User: The target is the transcriptional regulator MraZ from Chlorobium phaeovibrioides: MAGFIGKERHSIDEKGRLMIPARFRRKFADAGSCDGGASEYGRFGALYVMKTSDGSLELYEPSVWEGMGKSISALSDFNPEERLLKTLMYECLEMVELDRQGRIPLSREFLEHAGISGEVVILGADTKMIVWEPARLRGVVDGSSGRFAALAGRYF

The starting design is a 66-residue minibinder: GAEELRRLIALAERLMREEAAKMERIAREVSSEEERFRQLGQAGNAYGAFEMVRQNLKRRLAEVLQ

Here is the predicted structure of the unmutated complex.
């Protein structure tokens, strides 16, 4: 059976922290020791946060990020344009640590990108979570029905 | 400048097409359902990352042309 699938409503607190659903936190808490060394860094786990072009945030556990990284690392450091593109891709990312309560801090830059001021919807997508401002998600779904059908035709 | 941004946008778009083509090949050629879903997920995530950079580059280009 696939992992977390579905959606949950949550809120960002006054300090910009987002509670991660409990069913994901077990995996993240165990990953901290893989960061190498005696540091308490990532004791409760860590996530990669990526800004997306459609105005959401995507959250990846570090092991899933390794798979994505192969496509990015295939860009040549000897080609100046590919090297710059790689740099710009990493600029859209941040690694954040979970606290003891299972929350991650989201920077102002990331919150502004997603249009988040309070409420969020978290969508589980098996290997990642997608965080949306609720009205923005509704607008994307309603406004993209034709484009979504075209994309679905290519894969299904 | 504007020309450099246009070239970077074109590069990002080419990489997106390569990931989409990879997804089509995976759907056709990978027989294990579990491995197919895994590989499609990785290519889809890479496609999204390149598209994010493309949109950022387009925004920067618009600022330069302003």
């Amino acid at each position: 059976m696939a992992g977390f699938i579905g959606k949950e409503r949550h809120s960002i607190d006054e300090k910009g922290r987002l509670m991660i659903p409990a069913r994901f936190r077990r995996k993240f808490a165990d990953a901290g020791s893989c960061d190498g060394g005696a540091s308490e860094y990532g004791r409760f786990g860590a996530l990669y946060v990526m800004k997306t072009s459609d105005g959401s945030l995507e959250l990846y556990e570090p092991s899933v990020w390794e798979g994505m990284g192969k496509s990015i690392s295939a860009l040549s450091d000897f080609n100046p344009e590919e090297r710059l593109l790689k740099t710009l891709m990493y600029e859209c990312l941040e690694m954040v640590e979970l606290d003891r309560q299972g929350r991650i801090p989201l920077s102002r830059e990331f919150l502004e990108h997603a249009g988040i001021s309070g409420e969020v919807v978290i969508l589980g997508a098996d290997t990642k979570m997608i965080v949306w401002e609720p009205a923005r998600l509704r607008g994307v779904v309603d406004g993209s029905s034709g484009r979504f059908a075209a994309l679905a035709g290519r894969y299904f | 400048g504007a020309e450099e941004l246009r070239r970077l946008i074109a590069l990002a778009e080419r990489l997106m097409r390569e990931e989409a083509a990879k997804m089509e090949r995976i759907a056709r050629e990978v027989s294990s359902e579990e491995e197919r879903f895994r590989q499609l997920g990785q290519a889809g995530n890479a496609y999204g990352a390149f598209e994010m950079v493309r949109q950022n580059l387009k925004r920067r280009l618009a600022e330069v042309l302003q």

Expert: All the structures and binding effects discussed here are computed predictions, not measurements.

User: The first candidate makes the binder mutations L8→S, V53→A and R60→H. L8 rests against target E81 and L84, V53 against target L85, L88 and M89, and R60 grazes target L88. Would they tighten or loosen the grip?

Expert: Neither, by prediction, so the starting design remains the current lead. The candidate cannot be placed reliably on the target, so the tie is weak evidence that these side chains are dispensable.

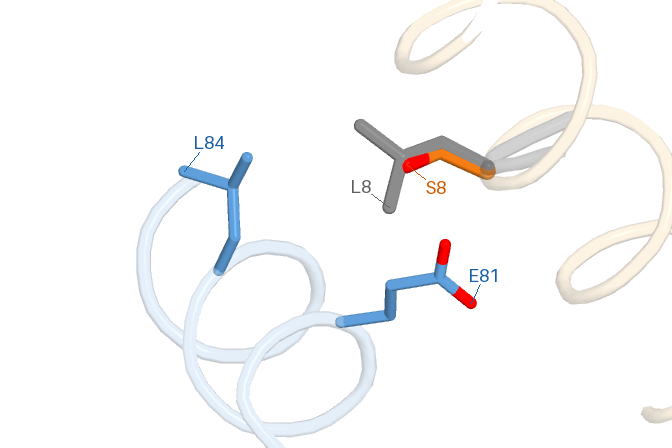
L8→S overlaid on the earlier pose near target E81 and L84, with the old side chain gray, the new one orange and target residues blue. Throughout, dashed lines are the polar contacts of just the one model drawn; some don't hold up in repeat predictions, and the text doesn't count them.

User: M23 has no stable target contact, while N45 lies against target Y60 and M68 and hydrogen-bonds to K128. What is your best estimate for M23→L with N45→G?

Expert: Stronger binding, by this estimate, making this the current lead. G45 only brushes Y60 and M68, while binder F37 gains target G3 and T127, and binder Q42 gains target V64. Removing the side chain may let the second helix settle better, though M23→L could contribute.

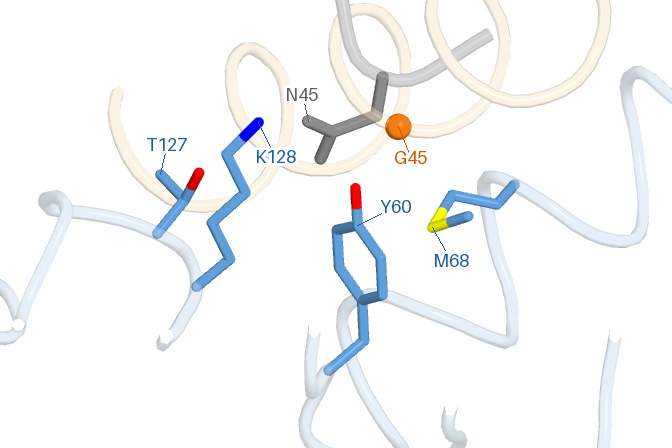
N45→G with target Y60, M68, T127 and K128.

User: E34 grazes target M1, and G48 grazes target M50. Briefly: E34→H plus G48→M, and binding?

Expert: No appreciable predicted effect, so neither is kept. H34 still grazes M1, and M48 only skims target M50, E58, Y60 and K128, apparently finding no pocket to fill.

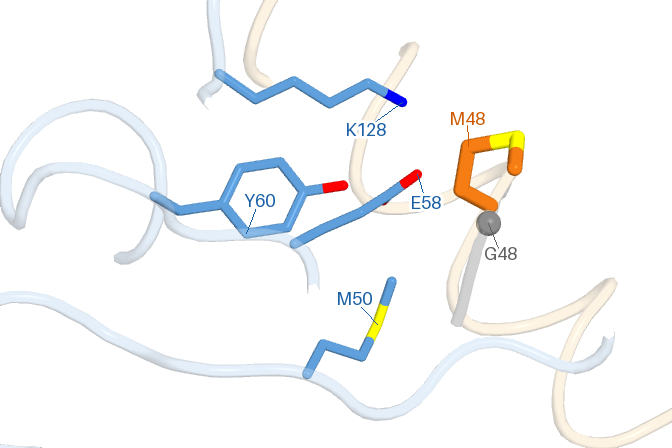
G48→M with target M50, E58, Y60 and K128.

User: L15 sits against target L75, K22 hydrogen-bonds to target S71, and A49 just reaches target M50 and M89. Tell me if L15→M, K22→Q and A49→I compromise binding.

Expert: No, predicted binding is about the same, and the current lead stays. M15 keeps L75, Q22 loses the hydrogen bond, and I49 nestles among target M50, M68, M89 and L93. Binder M52 also gains target H113. The added packing and lost bond may cancel out.

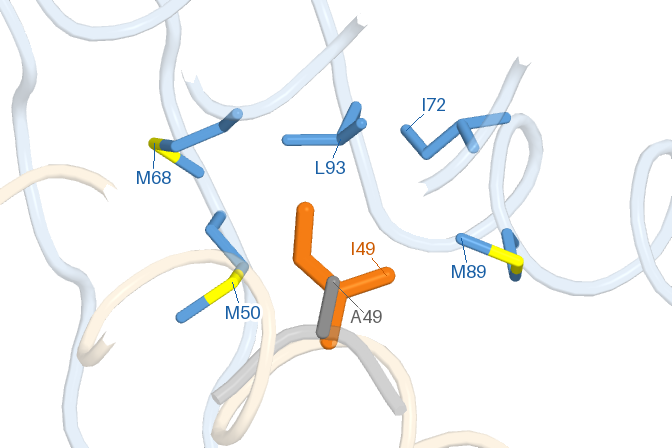
A49→I with target M50, M68, I72, M89 and L93.

User: In the current lead, R14 has no lasting target contact and E19 hydrogen-bonds to target S71. Any binding penalty from R14→V with E19→R?

Expert: Yes, a predicted penalty, so both are dropped. V14 stays out of contact, R19 only grazes S71, and binder K22 loses its own bond to that serine, although binder F37 gains target A2. Placing arginine near K22 may disturb this polar patch, and valine is a poorer helix former than the arginine it replaces.

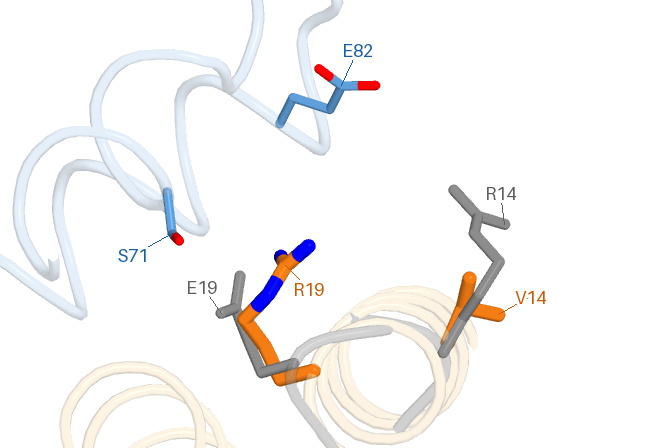
E19→R and R14→V with target S71 and E82.

User: L8 leans on target E81 and L84, and N56 brushes target C92. Would L8→H with N56→H tighten or loosen the grip?

Expert: Loosen it, the prediction says, and the current lead stands. No dependable bound arrangement emerges, so contacts cannot explain the decline.

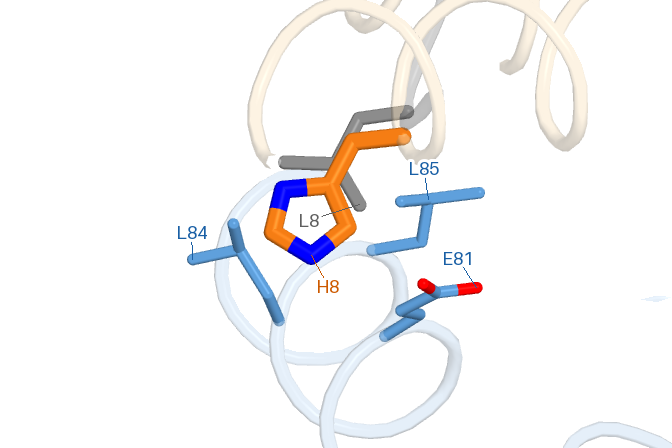
L8→H with target E81, L84 and L85.

User: G48 lightly touches target M50, and A49 lightly touches target M50 and M89. Do you estimate that G48→A with A49→L strengthens, weakens or preserves binding?

Expert: Strengthens it greatly, by this estimate, and both enter the current lead. L49 fits among target M50, I72, M89 and L93, while A48 skims target M50 and E58. Binder M52 gains target H113 and binder Q55 bonds to the backbone of target S53, though binder K22 releases target S71. Leucine plausibly fills a hydrophobic pocket while alanine steadies the helix, but their contributions are not separated.

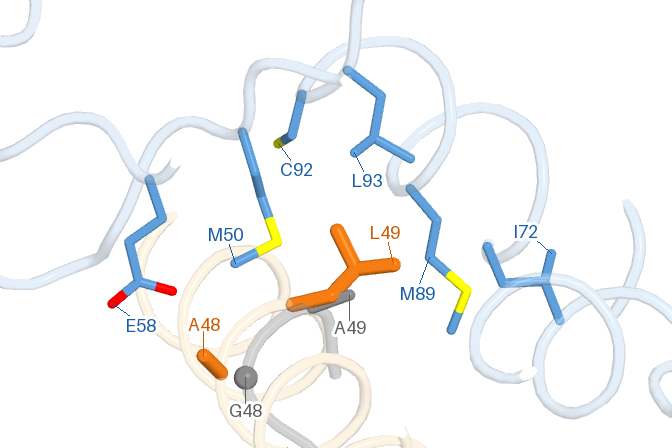
A49→L and G48→A with target M50, E58, I72, M89 and L93.

User: R7 forms a salt bridge with target E81, and L49 occupies that pocket. Briefly: R7→K plus L49→Y, and binding?

Expert: Severely impaired, as modelled, so neither is kept. K7 touches E81 without the salt bridge. Y49 contacts target M50, W65, I72 and M89 and bonds to the M89 backbone. Despite some new contacts elsewhere, the binder loses its hold on target H113 and its bond to target S53. Tyrosine's bulk may shift the helix, and the missing bridge may add to the cost.

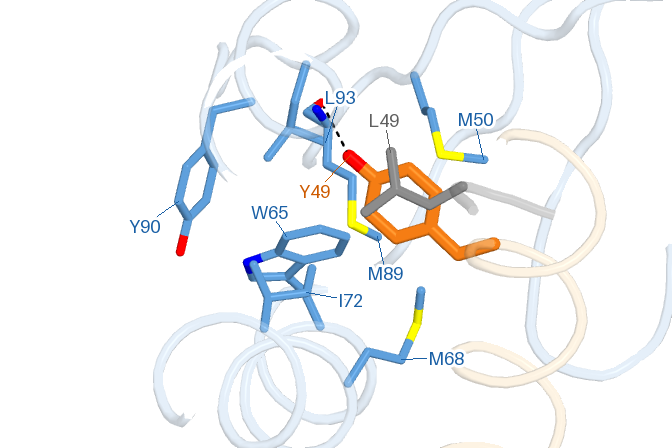
L49→Y with target M50, W65, I72, M89 and L93.

User: L8 still meets target E81 and L84, and E34 grazes target M1. Tell me if L8→E with E34→D compromises binding.

Expert: Yes, predicted binding is badly compromised, and the current lead stays. E8 keeps the same neighbors, putting a negative charge beside acidic E81 and nonpolar L84, which is probably unfavorable. D34 loses M1, binder F37 loses target G3 and T127, and binder Q55 loses its backbone bond, so the damage may have several sources.

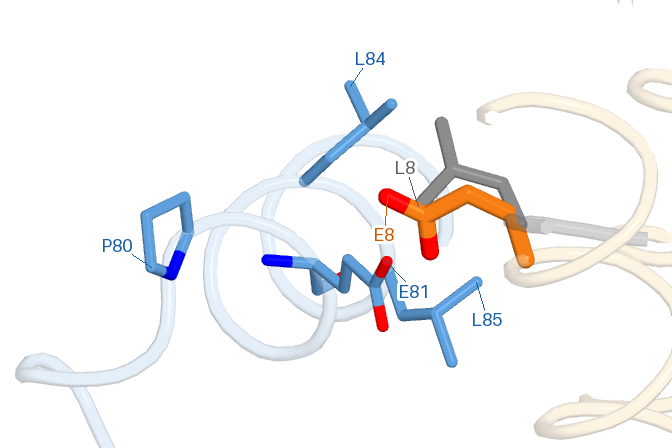
L8→E with target P80, E81, L84 and L85.

User: Q42 bonds to the backbone of target S63 and lies against V64 and G67. V53 sits among target L85, L88 and M89. Any binding penalty from Q42→E with V53→L?

Expert: Yes, a large computed penalty, so both are dropped. E42 retains only G67, and L53 keeps valine's partners. A few contacts appear elsewhere, but binder F37 leaves target G3, D126 and T127. Glutamate cannot donate a hydrogen bond as glutamine can, and the longer leucine may pry the helix away.

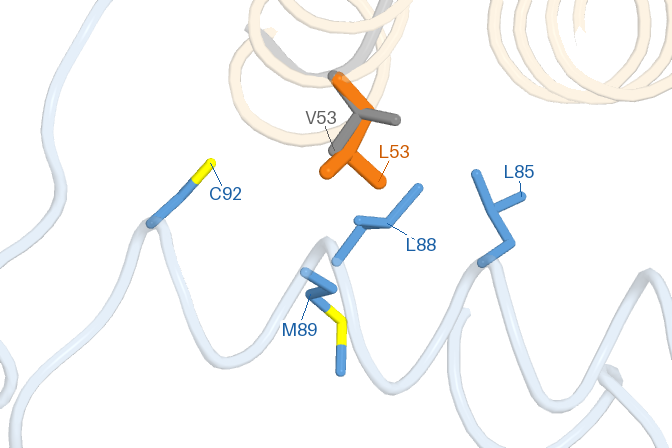
V53→L with target L85, L88, M89 and C92.

User: R7 pairs with target E81, and G45 scarcely reaches target M50, Y60 and M68. Would R7→H with G45→W tighten or loosen the grip?

Expert: Loosen it sharply, by prediction, leaving the current lead in place. H7 trades the salt bridge for a hydrogen bond. W45 presses against target Y48, M50, Y60, V64, W65, M68 and L93, while binder Q42 loses target G67 and binder Q55 loses its bond. More contact need not mean better fit: tryptophan may act as a wedge, although the lost bridge could also matter.

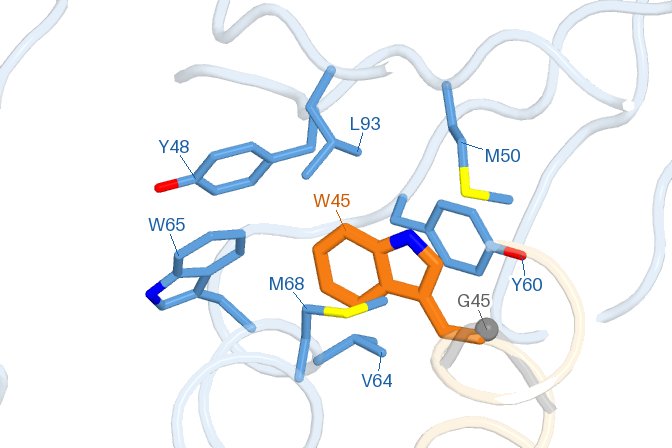
G45→W with target Y48, M50, Y60, V64, W65, M68 and L93.

User: E33 brushes target M1, and V53 contacts target L85, L88 and M89. What is your best estimate for E33→Q with V53→A?

Expert: Much weaker binding, by this estimate, so neither is kept. The candidate has no reliable placement. Alanine may underfill the hydrophobic patch, but V53→A is also in the first candidate, which ties with a weaker lead, so any cost may depend on context.

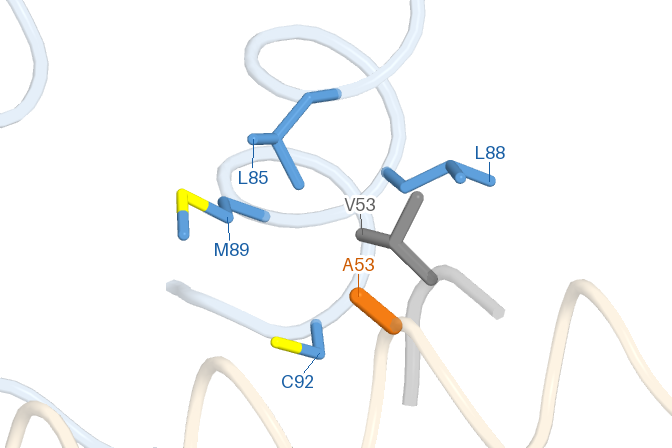
V53→A with target L85, L88, M89 and C92.

User: F37 covers target M1, G3, D126 and T127. A46 grazes target M68 and S71, and F50 rests on target S71 and M89. Briefly: F37→A, A46→V and F50→L, and binding?

Expert: Improved, as computed, and all three join the current lead. A37 only skims D126 and T127, V46 sits firmly against M68 and S71, and L50 keeps M89. Binder L11 gains target E81, while binder E19 and Q55 lose their hydrogen bonds. Shedding two rings while enlarging position 46 may seat the helix more evenly, though no single mutation can take the credit.

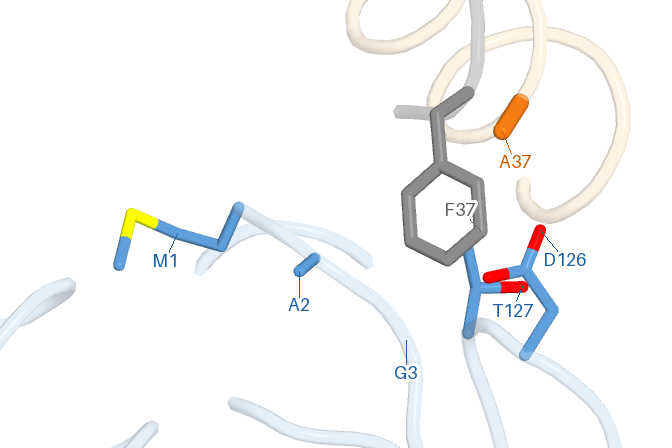
F37→A with target M1, G3, D126 and T127.

User: A48 skims target M50 and E58, and R54 has no consistent target partner. Tell me if A48→N with R54→Y compromises binding.

Expert: No, modelled binding is intact but no better, so the current lead stays. N48 hydrogen-bonds to E58, and Y54 finds no partner. The new bond may only repay the cost of displacing water.

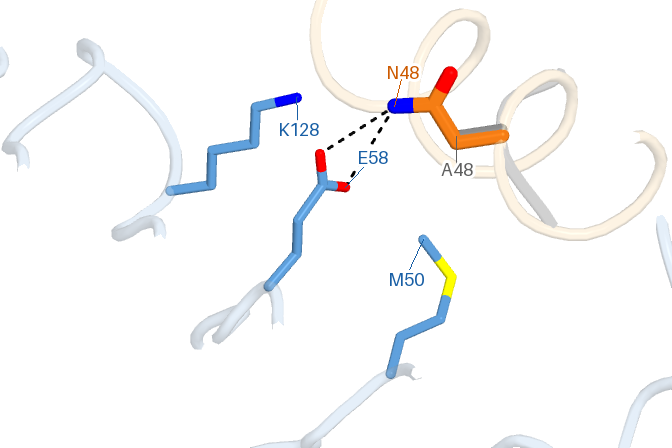
A48→N with target M50, E58 and K128.

User: Q42 holds target S63, V64 and G67, and L49 contacts target M50, I72, M89 and L93. Any binding penalty from Q42→I with L49→V?

Expert: None predicted, and no bonus either, so neither is adopted. I42 gives up the backbone bond but lies against target V64, G67 and M68, while V49 keeps all but I72. Binder R38 gains target S63 and binder A48 settles onto target M50, perhaps offsetting those losses.

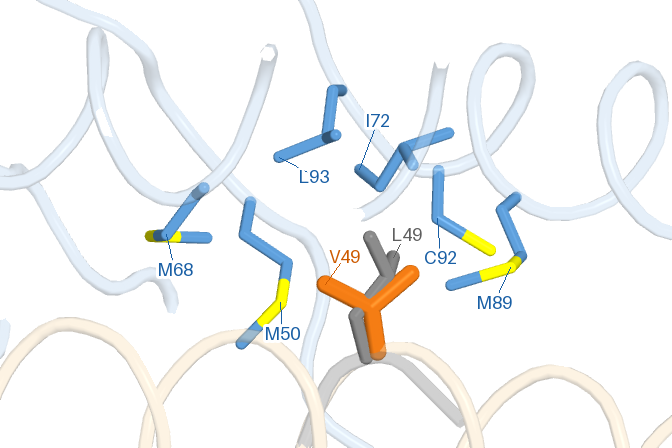
L49→V with target M50, I72, M89 and L93.

User: L11 lies against target E81, E82 and L85, and K22 hydrogen-bonds to target S71 in the current lead. Would L11→V with K22→L tighten or loosen the grip?

Expert: They are expected to loosen it, and are dropped. V11 hardly reaches E81 and L85, and L22 has no stable contact. Binder E51 and Q55 gain contacts with target S53, but these apparently cannot make up for the shorter side chain and lost bond on the first helix.

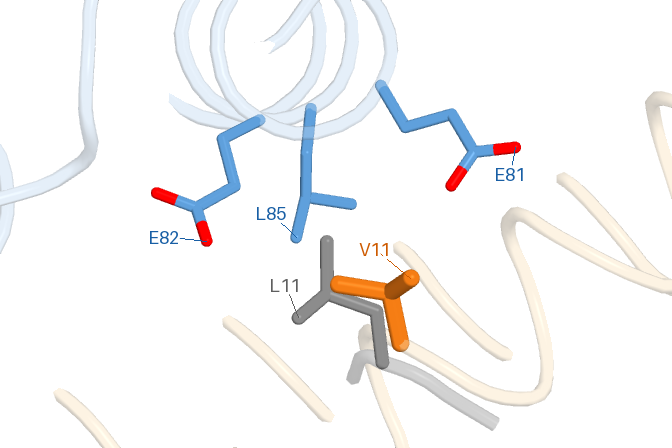
L11→V with target E81, E82 and L85.

User: Q42 again starts against target S63, V64 and G67, with L49 in the hydrophobic pocket. Could you estimate whether Q42→M with L49→N strengthens, weakens or preserves binding?

Expert: Preserves it, by this estimate, and the current lead is unchanged. M42 keeps V64 and G67. N49 contacts target M50 and M89 and bonds to the M89 backbone, which may compensate for putting a polar group there. Tyrosine makes such a bond too, but needs much more room.

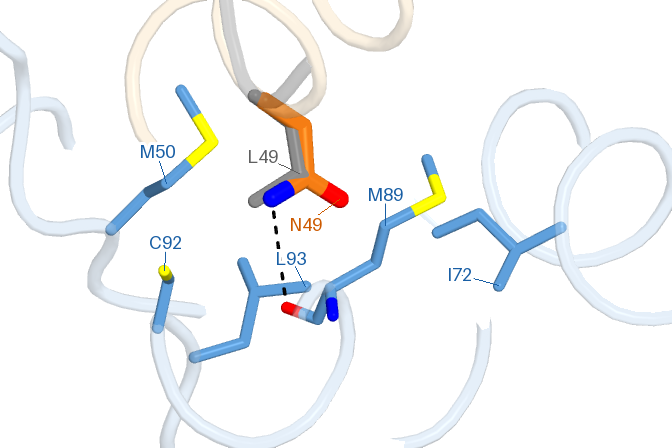
L49→N with target M50, I72, M89 and L93.

User: E19 now grazes target S71, while E34 rests on target M1 and bonds to its backbone. Briefly: E19→N plus E34→I, and binding?

Expert: Greatly impaired, by prediction, so neither is kept. With no trustworthy placement, the cause is uncertain. Isoleucine's side chain cannot make that hydrogen bond, and asparagine may weaken the first helix.

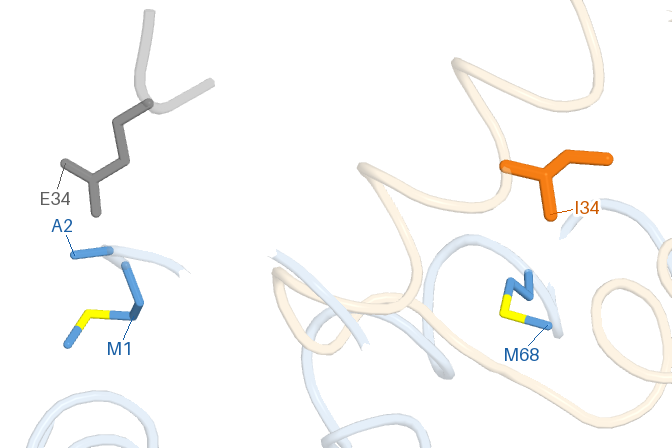
E34→I overlaid on the earlier pose, with target M1, A2 and M68.

User: Which design ranks best overall?

Expert: The one carrying M23→L, F37→A, N45→G, A46→V, G48→A, A49→L and F50→L. Its interface is confidently modelled, and its predicted binding ranks far above the start: GAEELRRLIALAERLMREEAAKLERIAREVSSEEERARQLGQAGGVYALLEMVRQNLKRRLAEVLQ

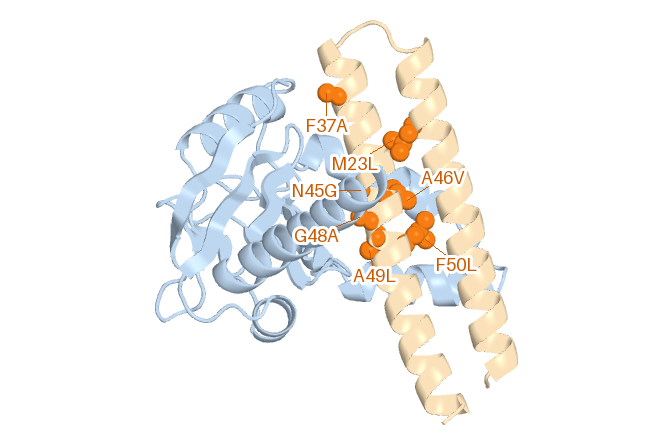
The final complex, with the target pale blue, the binder pale orange and side chains that differ from the start as orange spheres.

User: What does this target want from a binder?

Expert: The predictions favor a second helix with medium-sized nonpolar side chains: L49 among target M50, I72, M89 and L93, V46 against target M68, and L50, V53 and L57 over target L88 and M89. Binder M52 extends that surface toward target C92 and H113. On the first helix they favor leucines at 8, 11 and 15, with R7 pairing with target E81. Hydrogen bonds run from binder K22, E34 and Q42 to target S71, M1 and S63, respectively.

Glycine appears to suit binder position 45, while 48 is tolerant. Position 49 accepts valine or asparagine when accompanied by a nonpolar residue at 42. The predictions disfavor candidates with large aromatics at 45 or 49, negative charge at 8 or 42, a shorter side chain at 11, or replacements for R7 or E19, and in the improved designs they prefer valine at 53 to alanine or leucine. Because the mutations come in groups, each of these preferences is an inference.